# Mutating a nanobody against the cold shock-like protein CspD

A tryptophan stood on the β-sheet of the target, CspD from an unclassified Porticoccaceae bacterium, with a lysine beside it and phenylalanines nearby. The binder was a 122-residue nanobody, numbered here sequentially rather than by an antibody scheme. All structures and binding effects were computed, and none was measured.

Target sequence: MADTGRVKWFSNDRGFGFIEPDNGERELFAHHQNIIMEGYKTLKCFQRVTYDVEQGENGRHAVNIIPHETPKPPKRSDTSTEKTSEPDI

Starting nanobody: QVQLVESGGGLVQAGASLRLSCAASGSISDDVMGTMGWYRQAPGKQRELVAAIYIGDDDTNYADSVKGRFTISRDRAKNMVYLQMNSLKPEDTAVYYCNFDRAVGYTSVESWGQGTQVTVSS

All three CDRs converged on the target's W9. CDR3 also crossed target F16, F18 and F29 and the charged K8 and E27, while CDR2 and the framework met target C45 and F46. Each step mutated the working design, the best nanobody so far.

## Step 1: A103E and E110K

In CDR3, A103 lay against target W9, F16 and F18, and E110 formed a salt bridge with target K8, close to E27. With both mutations in place, predicted binding fell, and they were dropped. The variant could not be placed reliably. A carboxylate among aromatic rings and a lysine facing a lysine were both plausible liabilities.

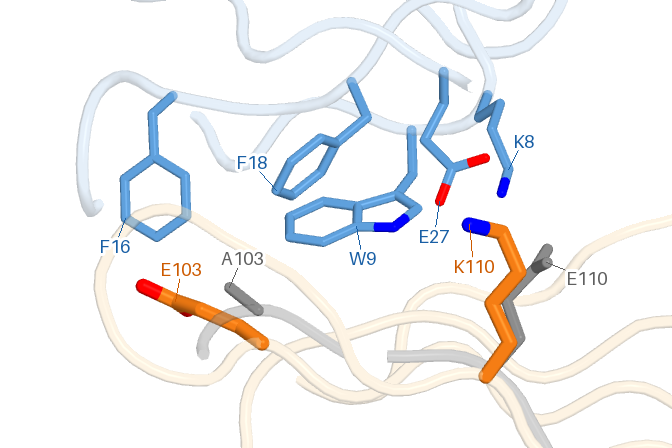
A103E and E110K overlaid on the earlier pose near K8, W9, F16, F18 and E27, with old side chains gray, new ones orange and target residues blue. Each close-up shows one of several predicted models, with close polar atoms joined by dashes; some don't hold up in repeat predictions, and the text doesn't count them.

## Step 2: T35M and E110N

T35 in CDR1 touched target W9, and E110 still sat between target K8 and E27. Predicted affinity following these mutations turned out much higher, and the variant became the working design. M35 reached both K8 and W9, N110 hydrogen-bonded to K8 and E27, and framework Y39 gained a bond to target E20. Methionine probably added nonpolar contact while the neutral amide relieved repulsion from E27, though their shares could not be separated.

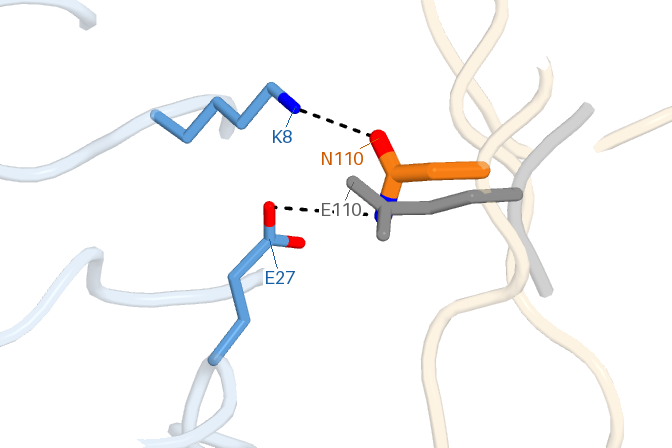
E110N beside target K8 and E27.

## Step 3: M33L and T107Q

M33 in CDR1 rested on target R14 and F16, while T107 in CDR3 only grazed target F18. When leucine and glutamine went in, modelled affinity rose, and both were carried forward. L33 added W9 to those contacts, and Q107 hydrogen-bonded to the backbone of target N58. A better fit at the tryptophan or the longer polar reach could have been responsible.

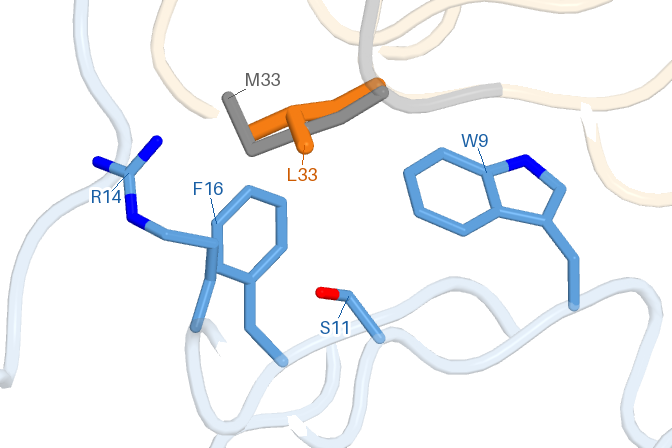
M33L near target W9, S11, R14 and F16, with the old binder overlaid on the new pose.

## Step 4: Q107I and N110S

Q107 bonded to the target's N58 backbone, and N110 to target K8 and E27. Predicted binding strength seemed lower than for the working design, which was retained. Both replacements merely brushed the target. Isoleucine has no side-chain donor, and serine was probably too short to span the charged pair.

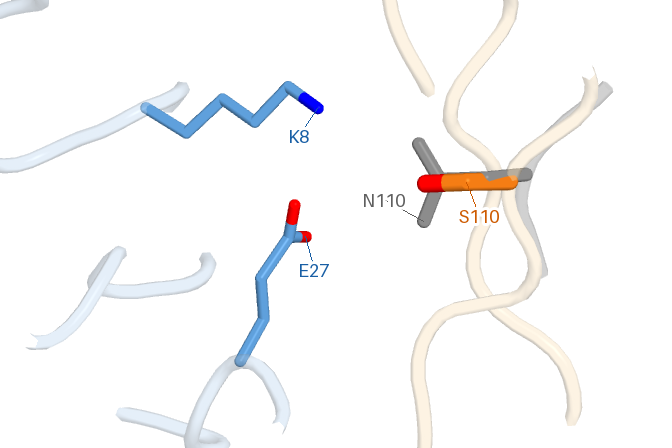
N110S beside target K8 and E27.

## Step 5: G34S and D101L

G34 in CDR1 skimmed target W9. D101 in CDR3 formed a salt bridge with target K8 and a hydrogen bond with W9, close to E27. The computed verdict on binding was a large loss. S34 still only skimmed W9, while L101 lay against K8 and F18 without either polar bond. Position 101 may have needed a polar group, or position 34 may have had no room for a side chain.

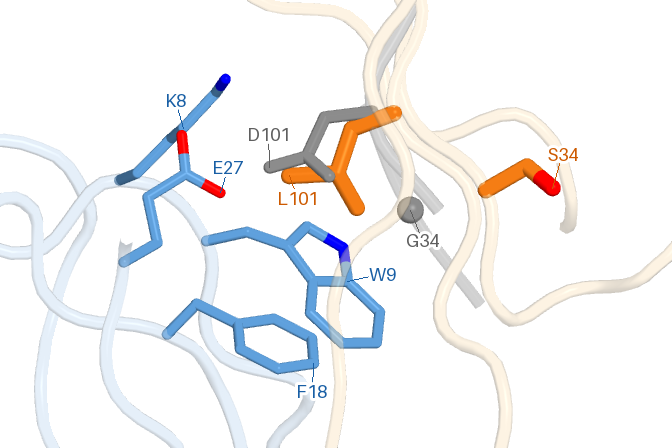
D101L and G34S among target K8, W9, F18 and E27.

## Step 6: G34Y and G105P

G34 had only its slight contact with target W9, and G105 in CDR3 had no persistent partner. With these mutations in place, predicted binding fell sharply. P105 reached target F16 and F29, but Y34 found no lasting contact, and the binder's Y39 lost target K8. Replacing the glycines may have denied the loops the shapes they needed.

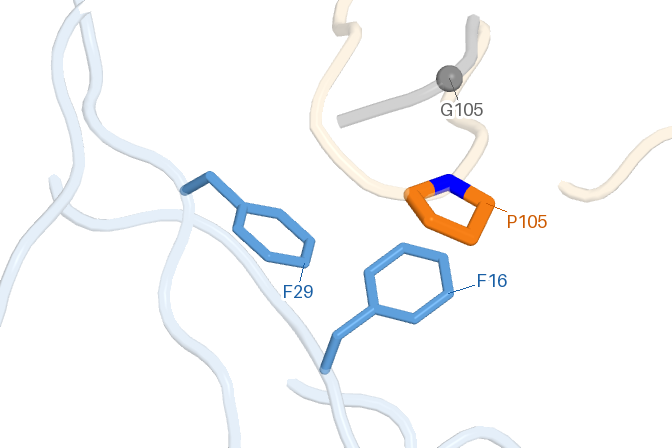
G105P near target F16 and F29, with the old binder overlaid on the new pose.

## Step 7: Y54F and A103Y

Y54 in CDR2 touched target W9 and hydrogen-bonded to S11, while A103 sat against target W9, F16 and F18. Modelled affinity following the mutations turned out far lower, and no dependable pose emerged. Losing the hydroxyl at 54 may have mattered, as may forcing a ring into an alanine's space.

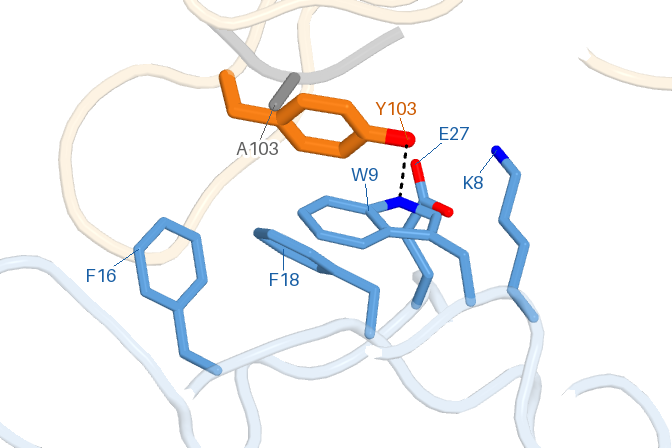
A103Y among target K8, W9, F16, F18 and E27.

## Step 8: A103F and S108D

Near A103 and its aromatic partners, S108 in CDR3 touched target F18 and hydrogen-bonded to E27. When phenylalanine and aspartate went in, predicted affinity dropped steeply. The binding geometry was again uncertain, but crowding at 103 and a negative charge beside E27 were reasonable suspects.

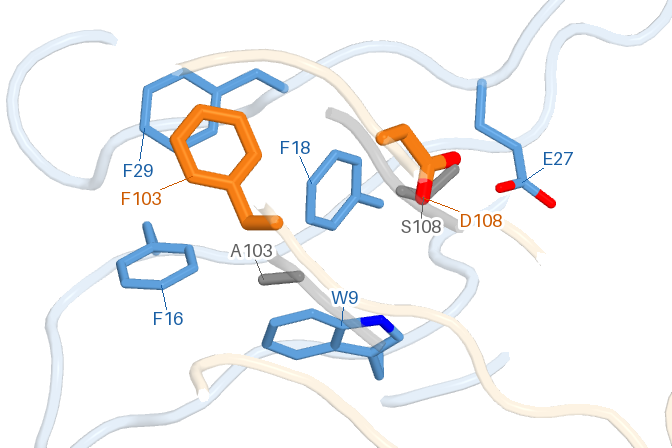
S108D and A103F near target W9, F16, F18, E27 and F29.

## Step 9: N61Y and N99D

N61 in CDR2 lay against target C45 and F46, and N99 in CDR3 hydrogen-bonded to target K8. Computed binding strength seemed far below that of the working design. Y61 kept both contacts and D99 formed a salt bridge with K8, but the binder's N110 lost its bond to that lysine and Y54 shifted away from target S11. The new charge may have disturbed the network around K8.

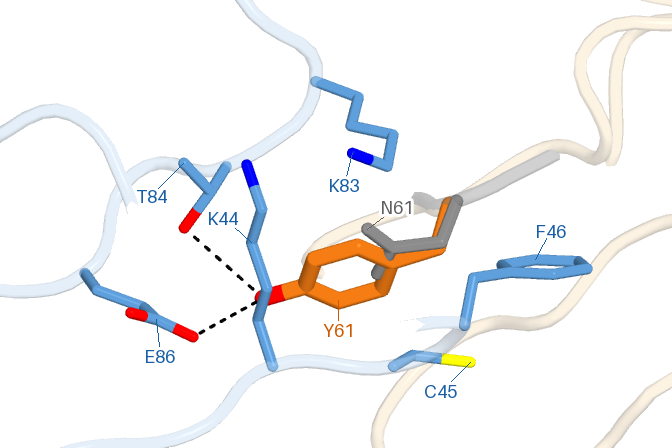
N61Y near target K44, C45 and F46.

## Step 10: G105D and Q107M

G105 had no stable contact, and Q107 held the backbone of target N58. The prediction for binding was a loss. D105 found no partner, M107 traded the hydrogen bond for contact with target R26, and the binder's L33 slipped off W9. As with isoleucine, the result suggested that 107 preferred a polar tip, though the lost glycine could also have contributed.

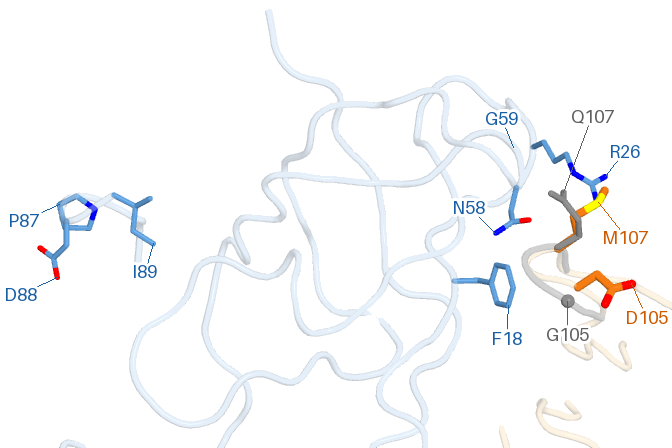
Q107M and G105D near target F18, R26 and N58.

## Step 11: D59N and Y106R

D59 in CDR2 made no lasting contact, while Y106 in CDR3 lay against target F29 and N58. With both mutations in place, predicted binding fell. N59 remained unengaged, and R106 kept only F29. A flexible charged chain probably covered this patch less well than a flat ring.

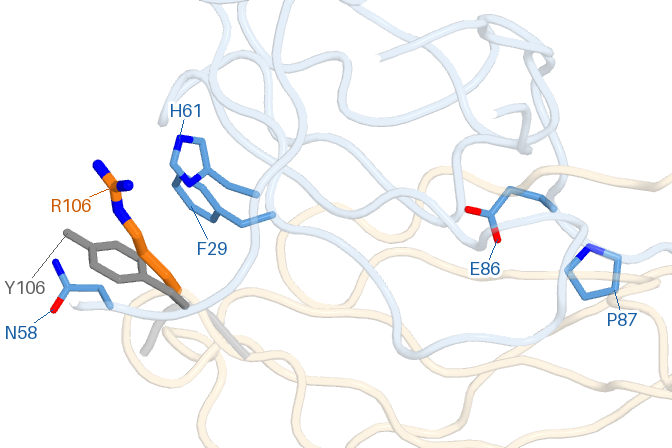
Y106R near target F29 and N58.

## Step 12: A103M and Y106K

A103 contacted target W9, F16 and F18, and Y106 covered target F29 and N58. Predicted affinity following these mutations turned out much lower. M103 touched F29 in place of W9, K106 lost N58, and the binder's L33 also left W9. The longer side chain at 103 may have pushed the binder off the tryptophan.

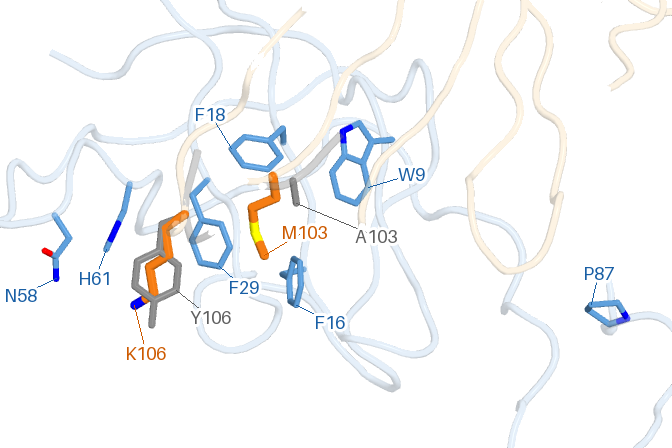
A103M and Y106K near target W9, F16, F18, F29 and N58.

## Step 13: Y106V and S108T

Y106 rested on target F29 and N58, and S108 met target F18 and E27. When valine and threonine went in, modelled affinity fell heavily. V106 kept both partners and T108 kept the hydrogen bond to E27, although the binder's A103 lost target F16. Such modest contact changes did not explain a loss this large.

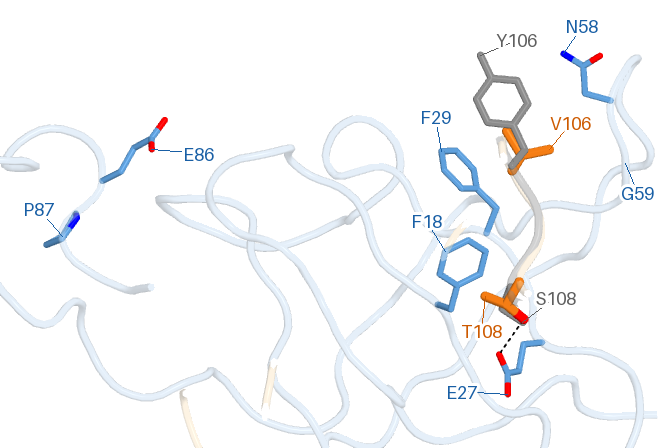
Y106V and S108T near target F18, E27, F29 and N58.

## Step 14: N61Y and D101N

N61 touched target C45 and F46, and D101 bonded to target K8 and W9. Predicted binding strength seemed about level with the working design, which stayed in place. Y61 contacted target R6 and F46, and N101 kept the W9 hydrogen bond without the salt bridge. That bridge therefore looked dispensable, and N99D became the likelier culprit in step 9, although opposing effects could have cancelled here.

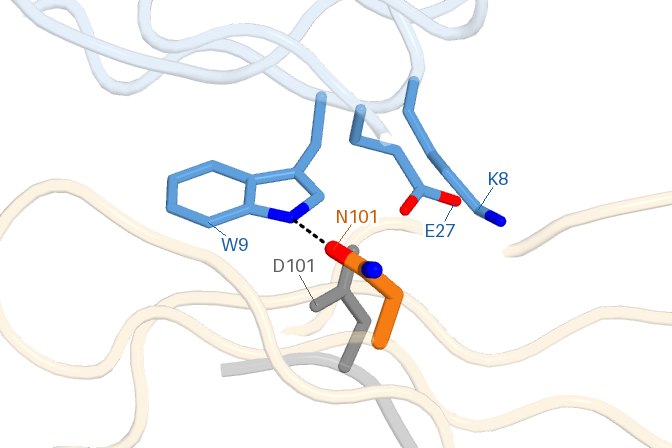
D101N beside target K8, W9 and E27.

## Step 15: M35L and Y54G

M35 lay against target K8 and W9, and Y54 met target W9 and S11. The computed call on binding was a loss. L35 preserved both contacts, whereas G54 had none that persisted, making the missing tyrosine the more likely cause.

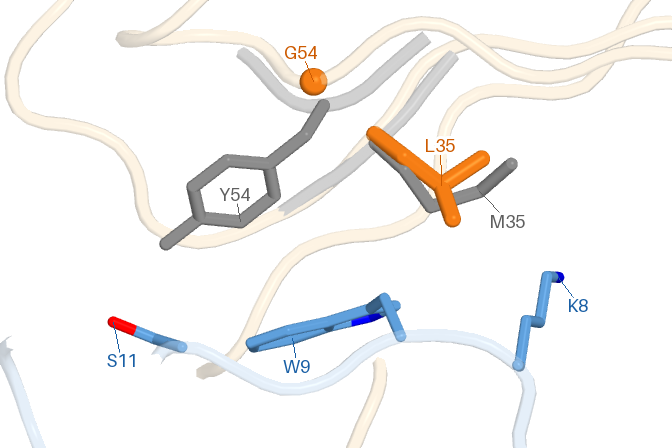
M35L and Y54G near target K8, W9 and S11.

## Step 16: G34F and S108A

G34 grazed target W9, and S108 touched target F18 and bonded to E27. With these mutations in place, predicted binding fell sharply, and the complex could not be modelled with confidence. Alanine removed a hydrogen-bonding group, but every replacement of G34 had now accompanied a large loss, suggesting a need for glycine.

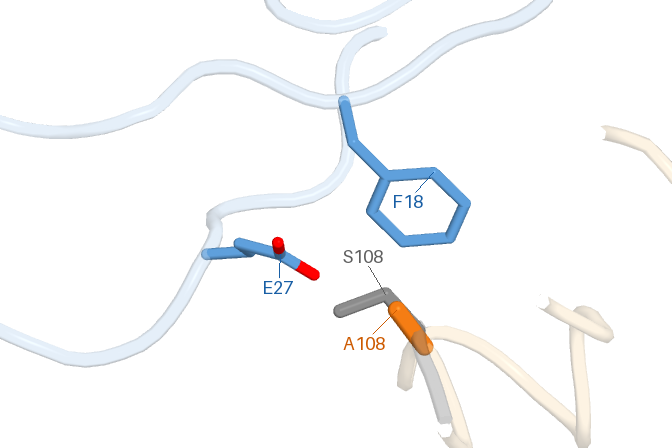
S108A beside target F18 and E27.

## Step 17: D101S and S108F

D101 engaged target K8 and W9 while lying near E27, and S108 met target F18 and E27. Predicted affinity following the mutations turned out higher, and this variant became the working design. S101 hydrogen-bonded to K8, while F108 nestled against K8, W9, F18 and E27. The backbone of the binder's G34 now bonded to W9, and Y54 exchanged target S11 for the K8 backbone. The smaller, neutral residue at 101 may have eased repulsion and made room for the ring, but neither mutation was tested alone.

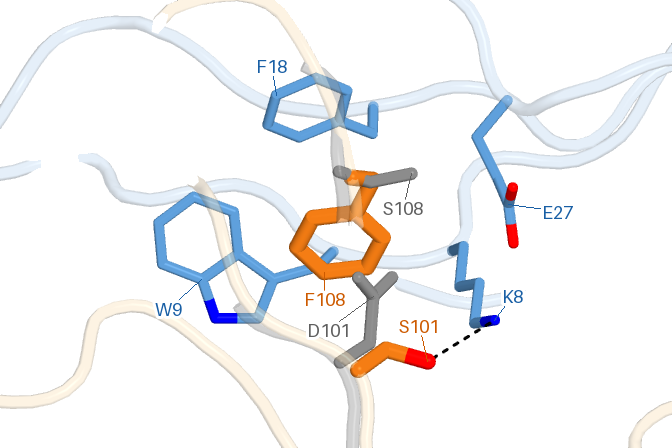
S108F and D101S among target K8, W9, F18 and E27.

## Step 18: M35F and Y54D

M35 contacted target K8 and W9. Y54 lay against target W9 and C45 and bonded to the backbone of K8 and F10. When phenylalanine and aspartate went in, modelled affinity dropped steeply. F35 kept its partners, but D54 made only a hydrogen bond to W9, and the binder's G34 lost its own bond to that residue. Removing the tyrosine probably cost an anchor, and a rigid ring at 35 may have displaced the neighboring backbone.

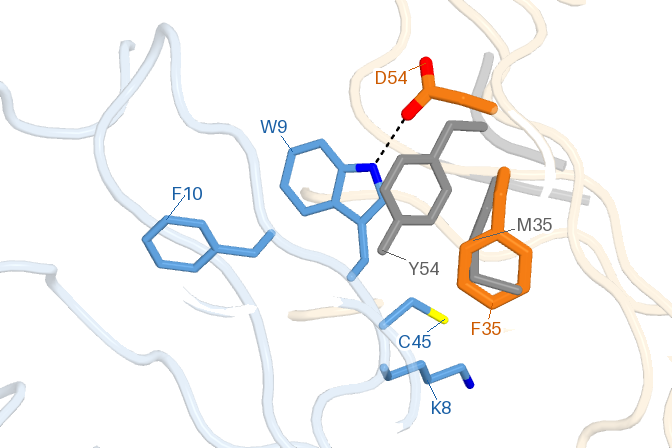
Y54D and M35F near target K8, W9, F10 and C45.

## What this target wants from a binder

The best design came from step 17 and carried M33L, T35M, D101S, T107Q, S108F and E110N. It was predicted to bind far better than the starting nanobody, with a confidently modelled interface.

Final nanobody: QVQLVESGGGLVQAGASLRLSCAASGSISDDVLGMMGWYRQAPGKQRELVAAIYIGDDDTNYADSVKGRFTISRDRAKNMVYLQMNSLKPEDTAVYYCNFSRAVGYQFVNSWGQGTQVTVSS

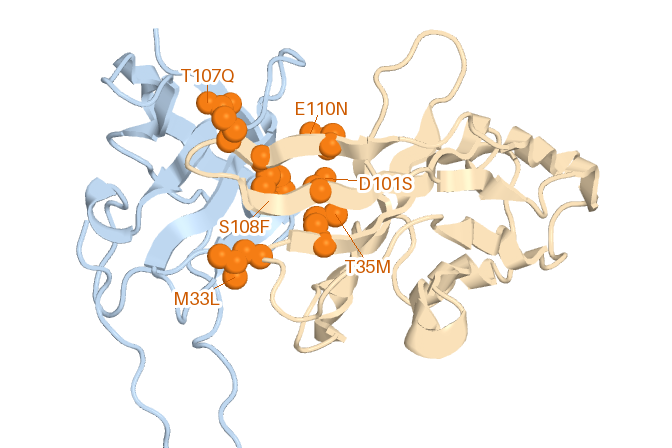
The final complex, with the target pale blue, the binder pale orange and side chains that differ from the start as orange spheres.

The predictions favored surrounding target W9 with nonpolar and aromatic side chains, here the binder's L33, M35, Y54 and F108, while G34 supplied a backbone hydrogen bond. Around target K8 and E27 they favored neutral hydrogen-bonding groups, with S101 meeting the lysine and N110 spanning the pair. Framework Y39 similarly linked target K8 and E20.

Farther out, they favored a small alanine at binder position 103 against target F18, a tyrosine at 106 over target F29 and N58, and a long polar glutamine at 107, which ended up bonded to target R26. The binder's L49, N61 and A63 covered target F46.

The changes to avoid, on these predictions, were replacing the binder's G34 or G105, enlarging A103, giving up either tyrosine at 54 or 106, and adding charge near target K8 and E27. Because mutations always came in pairs, each single-position preference remained an inference.